The target is a cold-shock protein: MANGTVKFFNQDKGFGFITPDDGGQDVFVHVSAVQGSTPLRDGQKVSYDLGQDRKTGKSKAENVRAI

The starting binder is a nanobody, numbered sequentially along its chain: QVQLQESGGGLVQAGGSLRLSCAASGSTVEGNVMTWYRQAPGKQREWVATMFSATKIHYASSVEGRFTLSRDNAKNTVYLQMNSLKPEDTAVYYCNLMEGLDEYWGQGTQVTVSS

Computed backbone of the complex, before any changes:
């Protein structure tokens, strides 16, 4: 589990990126990985699990929650 | 079927510039989300820049101010202008097109920045 801040989230396209609190690469987040009904917005603090796309090795956020 | 072809990579000295191209077929760059990623050996694929539209463009902090994403709708091509290149920018650069939830990748173009 990690903490970060939403760098941006595009509501129409359903995805954005999270900047991790501890540094490192920005992490892709899709709306389907967001817990609860509250939309993410730019600057939202979140907790998440760090996952990886098996085909490409792209990092992605899972179980994303506003905090 | 959607295909993406990257080009413009090469060897360049630190401080130099390159312009990468990503030509699309089977879909359009206009109206879809175009993203550049890069991957250095032994590292995960890293986000570089995303264009949602001509006026909604976002950059990773590591490249902001040095890289510029643009497109030419008539040629169905996006461009990544890379200035002030550093050895840390050495990677294979991948073009990505998202059409809804469908994600398409090119095969990549190598950029090598020597010190």
């Amino acid at each position: 589990m990690a903490n970060g801040t939403v760098k941006f989230f595009n509501q129409d396209k359903g995805f954005g990126f999270i900047t991790p609190d501890d540094g490192g690469q920005d992490v892709f987040v899709h709306v389907s990985a967001v817990q609860g009904s509250t939309p993410l917005r730019d600057g939202q603090k979140v907790s998440y699990d760090l996952g990886q796309d098996r085909k490409t090795g792209k990092s992605k956020a899972e179980n994303v929650r506003a905090i | 079927q959607v295909q993406l072809q990257e080009s413009g990579g090469g060897l360049v000295q630190a401080g130099g510039s390159l312009r990468l191209s990503c030509a699309a077929s089977g879909s359009t760059v206009e109206g879809n989300v175009m993203t550049w990623y890069r991957q250095a050996p032994g590292k995960q694929r890293e986000w570089v820049a995303t264009m949602f539209s001509a006026t909604k463009i976002h950059y990773a902090s590591s490249v902001e101010g040095r890289f510029t994403l643009s497109r030419d709708n008539a040629k169905n091509t996006v461009y990544l202008q890379m200035n002030s290149l550093k050895p840390e920018d050495t990677a294979v650069y991948y073009c990505n097109l998202m059409e809804g939830l469908d994600e398409y990748w090119g095969q990549g173009t190598q950029v090598t920045v020597s010190s």

All structures and effects on binding here are computed predictions, plausible guesses rather than measurements.

## Trial 1: E103Y

The binder's E103, in CDR3, forms a salt bridge with target K58 but lies near the like-charged target D53. What happens if it becomes tyrosine?

E103Y is predicted to weaken binding, so the starting design remains the template for further substitutions. The variant cannot be placed reliably on the target. Losing the salt bridge probably costs more than relieving the repulsion gains.

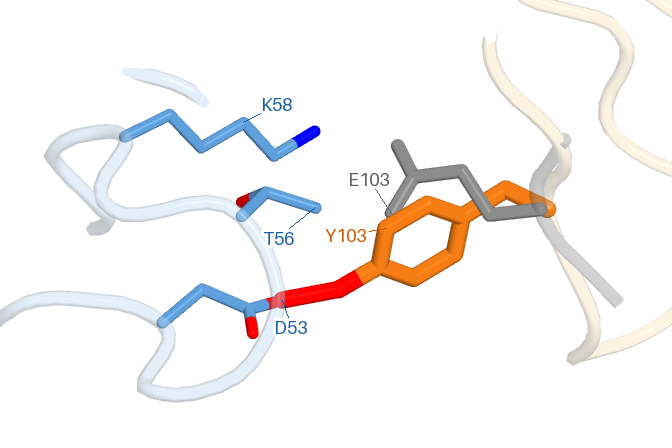
E103Y, with the old side chain gray, the new one orange, and target D53, T56 and K58 blue. Dashes in these pictures mark polar contacts in a single prediction; the discussion ignores those that don't recur across predictions.

## Trial 2: F52L/M98Y/L101R

In CDR2, F52 rests against target F8, N10, K13 and F15, while in CDR3, M98 meets target F15 and L101 meets target H30. How does F52L/M98Y/L101R fare?

Predicted binding is about unchanged, and the template stays. L52 keeps only target F8 and N10, and R101 has no lasting contact. However, Y98 holds target F15 and adds a hydrogen bond to target H30, binder T50 meets target F8, and the binder's Y59 backbone hydrogen-bonds to target K7. Gains and losses may cancel.

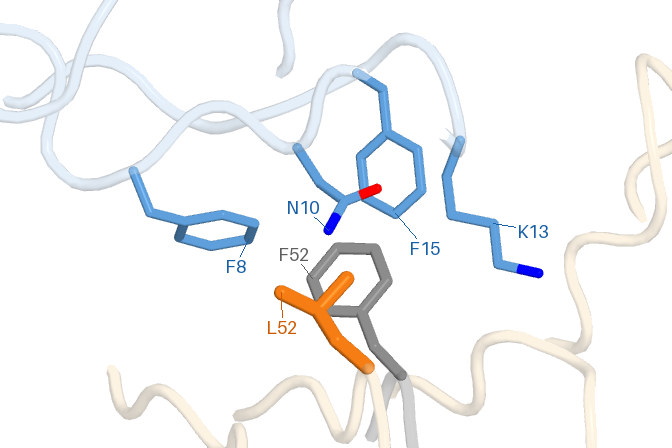
F52L beside target F8, N10, K13 and F15.

## Trial 3: E103I

Can a branched hydrophobic residue replace the binder's E103, the partner of target K58?

Binding is predicted to weaken with E103I, which is dropped. No dependable arrangement emerges, perhaps because isoleucine, like tyrosine, offers the lysine no opposite charge.

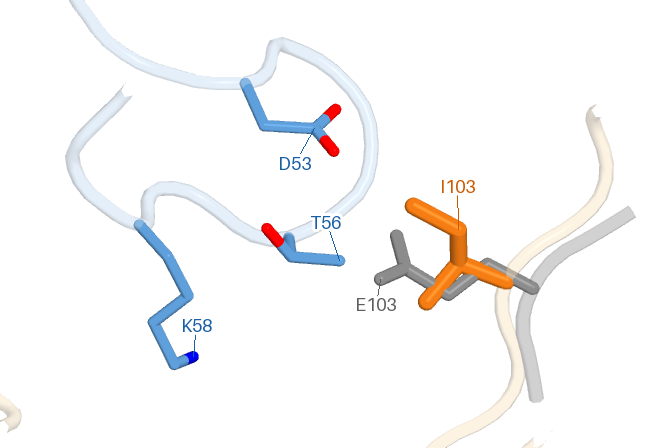
E103I near target D53, T56 and K58.

## Trial 4: G31Y/V33Y/L101I

In CDR1, G31 grazes target K13 and V33 lies against target K13 and F15. The binder's L101 contacts target H30. What does G31Y/V33Y/L101I do?

The set is predicted to weaken binding and is discarded. The modelled complex is uncertain. The tyrosines may crowd the CDR1 contact, though no single substitution can be blamed.

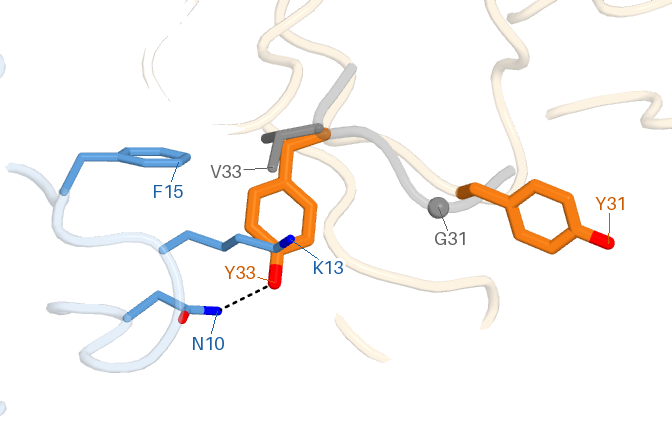
V33Y and G31Y with target N10, K13 and F15.

## Trial 5: G31A/A54P/L101D

The binder's G31 skims target K13, A54 in CDR2 has no stable partner, and L101 leans on target H30. What should we expect from G31A/A54P/L101D?

Together they are predicted to strengthen binding, and all three enter the template. The contacts do not explain why: A31 and P54 make no consistent contact, and D101 only brushes target H30. Alanine and proline might stiffen their loops.

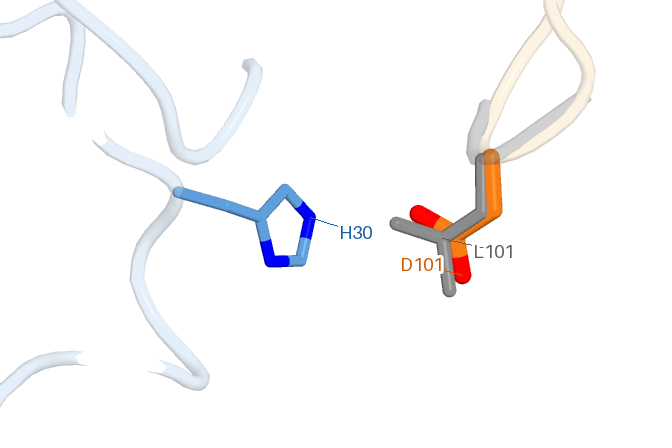
L101D beside target H30.

## Trial 6: M98L/D101T/E103R

Within CDR3, M98 sits on target F15, D101 brushes target H30, and E103 pairs with target K58. How does the loop take M98L/D101T/E103R?

The prediction is that binding weakens greatly, so the template stands. The variant has no trustworthy placement. A positive charge facing target K58 is a likely cause, although the other substitutions may contribute.

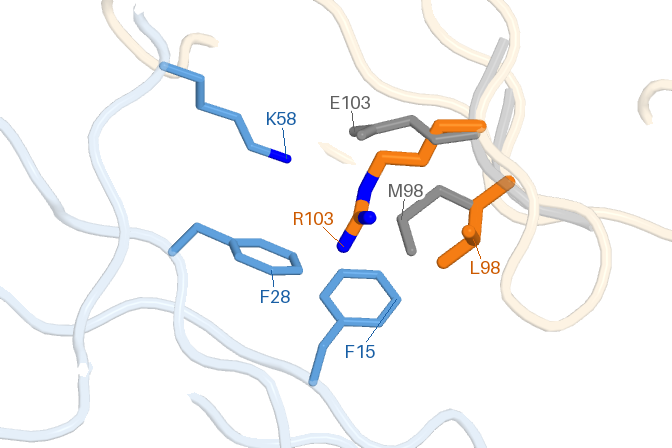
E103R and M98L overlaid on the template's pose, with target F15, F28 and K58.

## Trial 7: M98F

The binder's M98 presses against target F15. What if its flexible chain becomes a ring?

M98F leaves predicted binding much the same and is not kept. F98 reaches target F28 as well as F15, binder Y37 settles on target F17, and binder R45 hydrogen-bonds to the backbone of target T56. Added contacts need not mean a predicted gain.

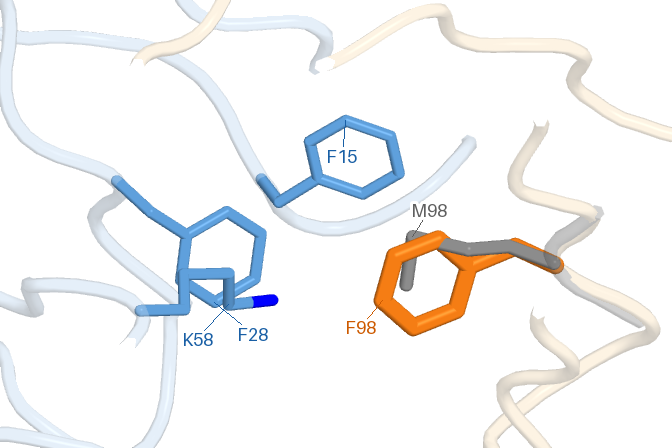
M98F with target F15, F28 and K58.

## Trial 8: T50S/F52W/Y59I

In CDR2, T50 lightly touches target F15 and F17, F52 covers target F8, N10, K13 and F15, and Y59 grazes target K7. Where does T50S/F52W/Y59I lead?

It is predicted to weaken binding sharply and is set aside. With no reliable complex to inspect, we can only suppose that tryptophan is too bulky or that threonine's methyl group matters.

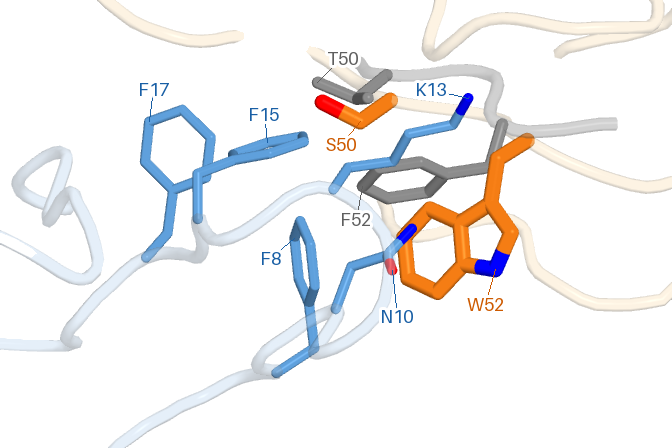
F52W and T50S among target F8, N10, K13, F15 and F17.

## Trial 9: T50E

The binder's T50 only just reaches target F15 and F17. What would glutamate do there?

T50E is predicted to weaken binding severely, and threonine stays. The binder's position becomes uncertain, plausibly because burying a charge beside aromatic rings strips away its water without supplying a partner.

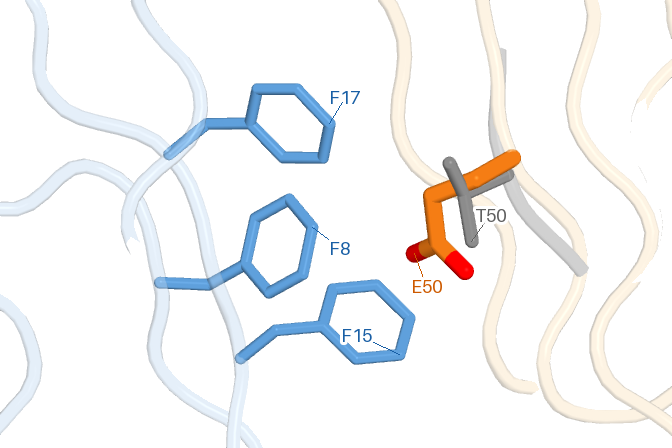
T50E facing target F8, F15 and F17.

## Trial 10: F52Y/Y59W/E103W

The binder's F52 nestles among target F8, N10, K13 and F15, Y59 skims target K7, and E103 bridges to target K58. How do the larger aromatics of F52Y/Y59W/E103W compare?

Binding is expected to weaken greatly, and none is retained. No convincing complex forms in the prediction. The lost salt bridge is one suspect and added bulk is another.

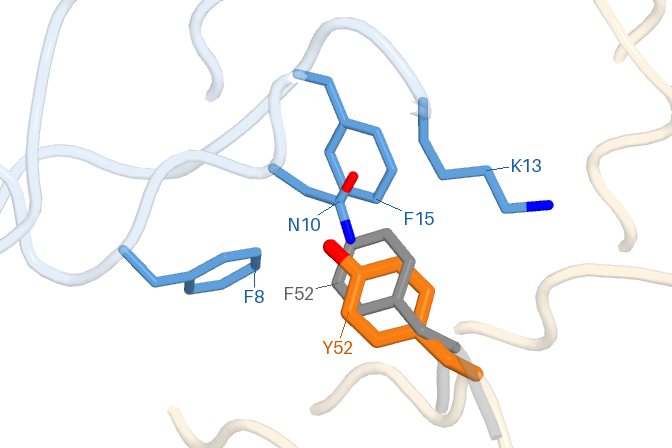
F52Y with target F8, N10, K13 and F15.

## Trial 11: Y59F

The binder's Y59 makes glancing contact with target K7. Does its hydroxyl matter?

Y59F has little predicted effect on binding, so the template keeps tyrosine. F59 still grazes target K7, and binder T50 now rests on target F15. The hydroxyl appears dispensable.

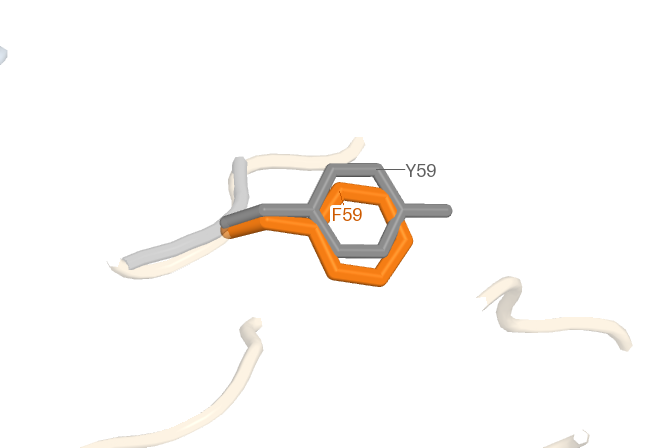
Y59F, with no target residue near enough to be drawn.

## Trial 12: V33F/D101F/E103D

The binder's V33 contacts target K13 and F15, D101 brushes target H30, and E103 pairs with target K58. What comes of V33F/D101F/E103D?

This combination is predicted to weaken binding by a wide margin and is dropped. Its placement is unresolved. A ring at 33 may be too large, or aspartate too short for the salt bridge, but this trial cannot separate the causes.

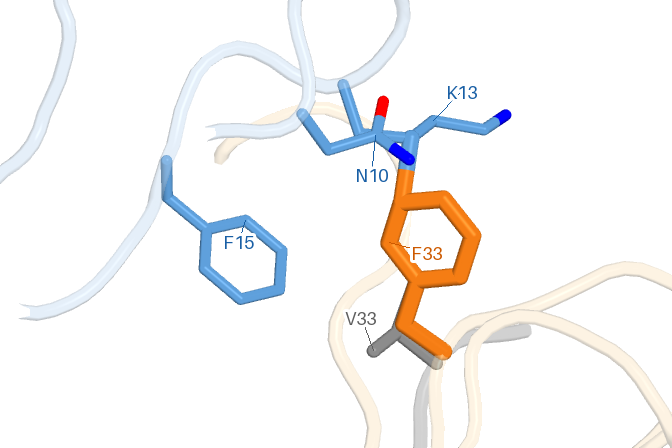
V33F near target N10, K13 and F15.

## Trial 13: T50H

Would a histidine ring suit the binder's position 50, where threonine lightly meets target F15 and F17?

With T50H, binding is predicted to weaken steeply, and the template is unchanged. No contacts can be assigned with confidence. Taken with T50E, this suggests little room for a larger polar side chain.

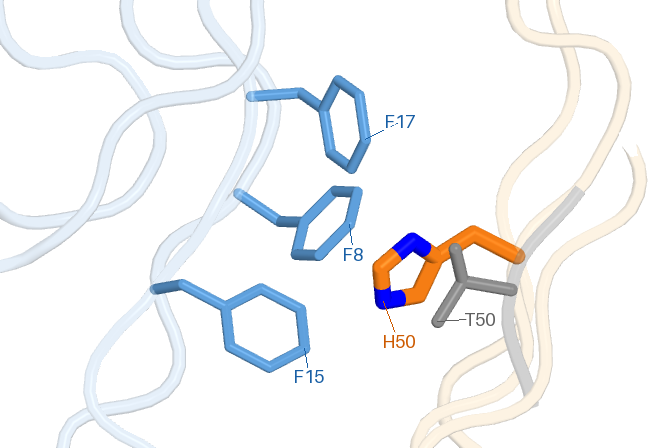
T50H beside target F8, F15 and F17.

## Trial 14: V33P

In CDR1, V33 lies against target K13 and F15. What does proline do in its place?

V33P is predicted to strengthen binding greatly and joins the template. P33 keeps the same partners, while the binder's A31 backbone gains a hydrogen bond to target K13, its Y37 meets target F17, and its T50 meets target F15. Proline restricts the backbone, so it may hold CDR1 in a shape that seats the surrounding surface better.

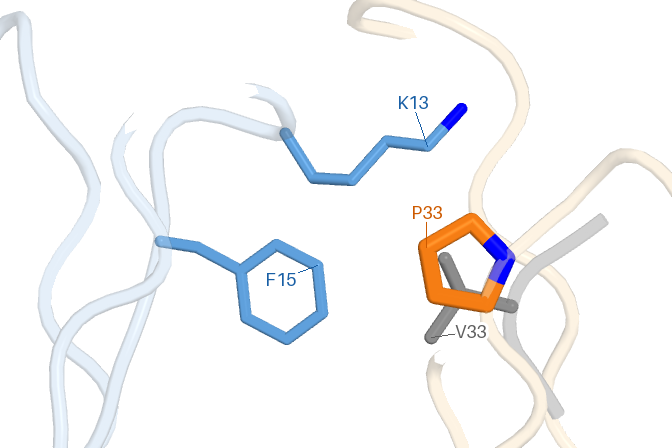
V33P against target K13 and F15.

## Trial 15: F52A

The binder's F52 spans target F8, N10, K13 and F15. What follows if its ring is removed?

F52A is predicted to weaken binding and is not adopted. A52 touches only target N10. Binder T50 picks up target F8, and target K7 gains a hydrogen bond with the binder's Y59 backbone and a salt bridge with its E64. These apparently cannot replace the ring's packing.

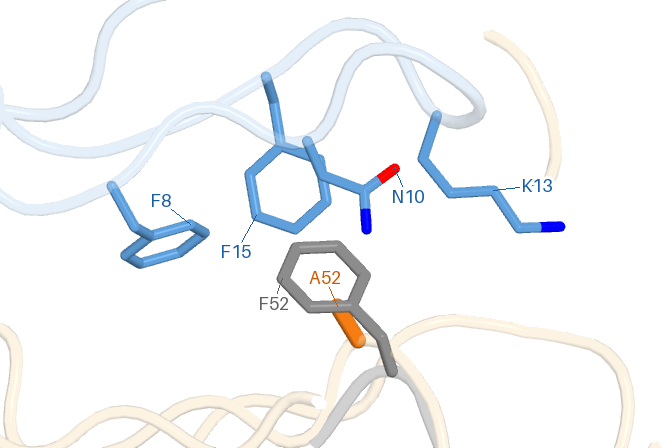
F52A with target F8, N10, K13 and F15.

## Trial 16: A31T/P33V/E103I

The binder's A31 backbone hydrogen-bonds to target K13, P33 rests on target K13 and F15, and E103 pairs with target K58. How does A31T/P33V/E103I turn out?

Predicted binding weakens drastically, so the template holds. The variant has no clear position on the target. Undoing V33P and repeating E103I probably account for this, leaving the effect of A31T unknown.

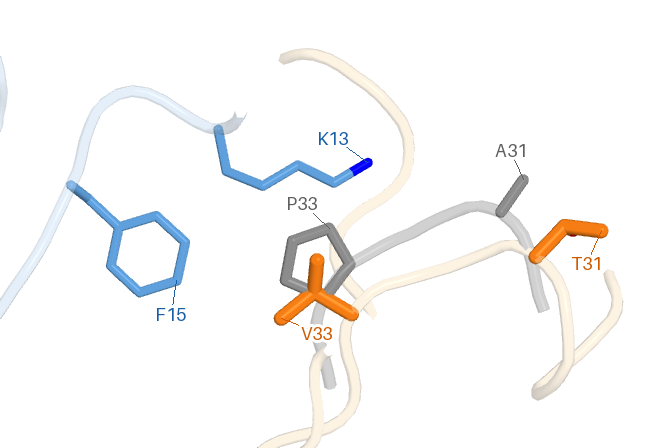
P33V and A31T beside target K13 and F15.

## Trial 17: F52L/I57L/H58Y

In CDR2, F52 contacts target F8, N10, K13 and F15, I57 has no regular partner, and H58 leans on target F8. What is the effect of F52L/I57L/H58Y?

The trio is predicted to weaken binding and is left out. L52 loses target K13, L57 stays free, and Y58 keeps target F8. Binder T50, Y59 and M98 gain contacts with target F8, K7 and F28, respectively. Leucine may fill the site less well, but F52L was tolerated alongside other substitutions in trial 2, so the cause remains open.

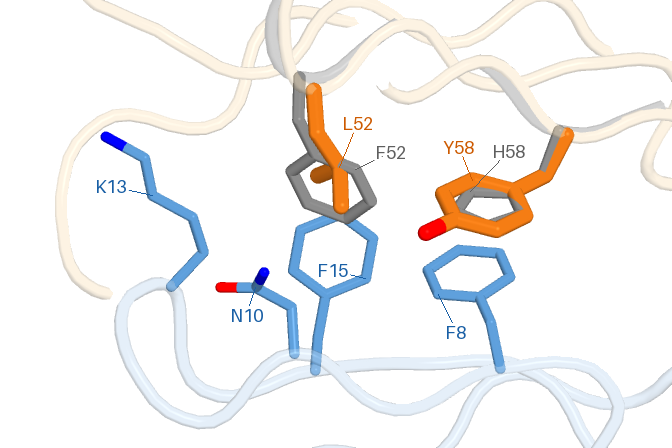
F52L and H58Y with target F8, N10, K13 and F15.

## What the target wants

The best design carries G31A/V33P/A54P/L101D and is predicted to bind far more strongly than the starting nanobody: QVQLQESGGGLVQAGGSLRLSCAASGSTVEANPMTWYRQAPGKQREWVATMFSPTKIHYASSVEGRFTLSRDNAKNTVYLQMNSLKPEDTAVYYCNLMEGDDEYWGQGTQVTVSS

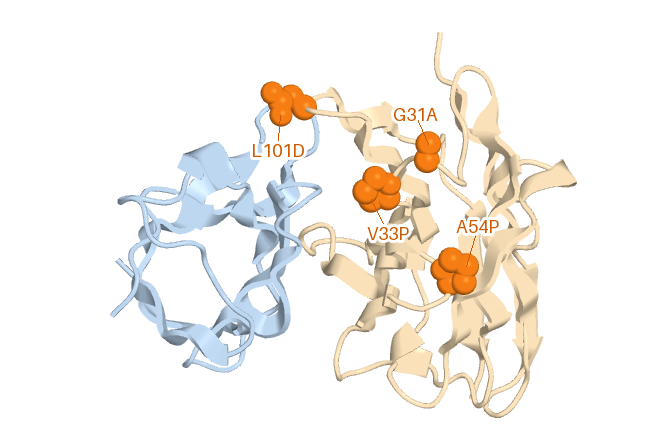
The final complex, with the target pale blue, the binder pale orange, and side chains that differ from the start as orange spheres.

The predictions favor a binder that closely covers the target's aromatic strand residues F8, F15 and F17. The binder's P33, T50, F52, H58 and M98 do this together with framework Y37 and W47. Its Q44, R45, E46, S61 and W105 add surrounding contacts, though no framework position was varied.

The clearest preferences in the binder are proline at 33, compact threonine at 50, phenylalanine at 52, and glutamate at 103 opposite target K58. A31, P54 and D101 are favored as a group, and in the final complex D101 hydrogen-bonds to target H30. Positions 59 and 98 accept phenylalanine without clear benefit.

The predictions argue against larger polar residues at 50, alanine at 52, and trading the charge at 103 for a hydrophobic or aromatic side chain. Aromatics at 33 and larger rings at 52 also look unfavorable, though they were tried only in combination.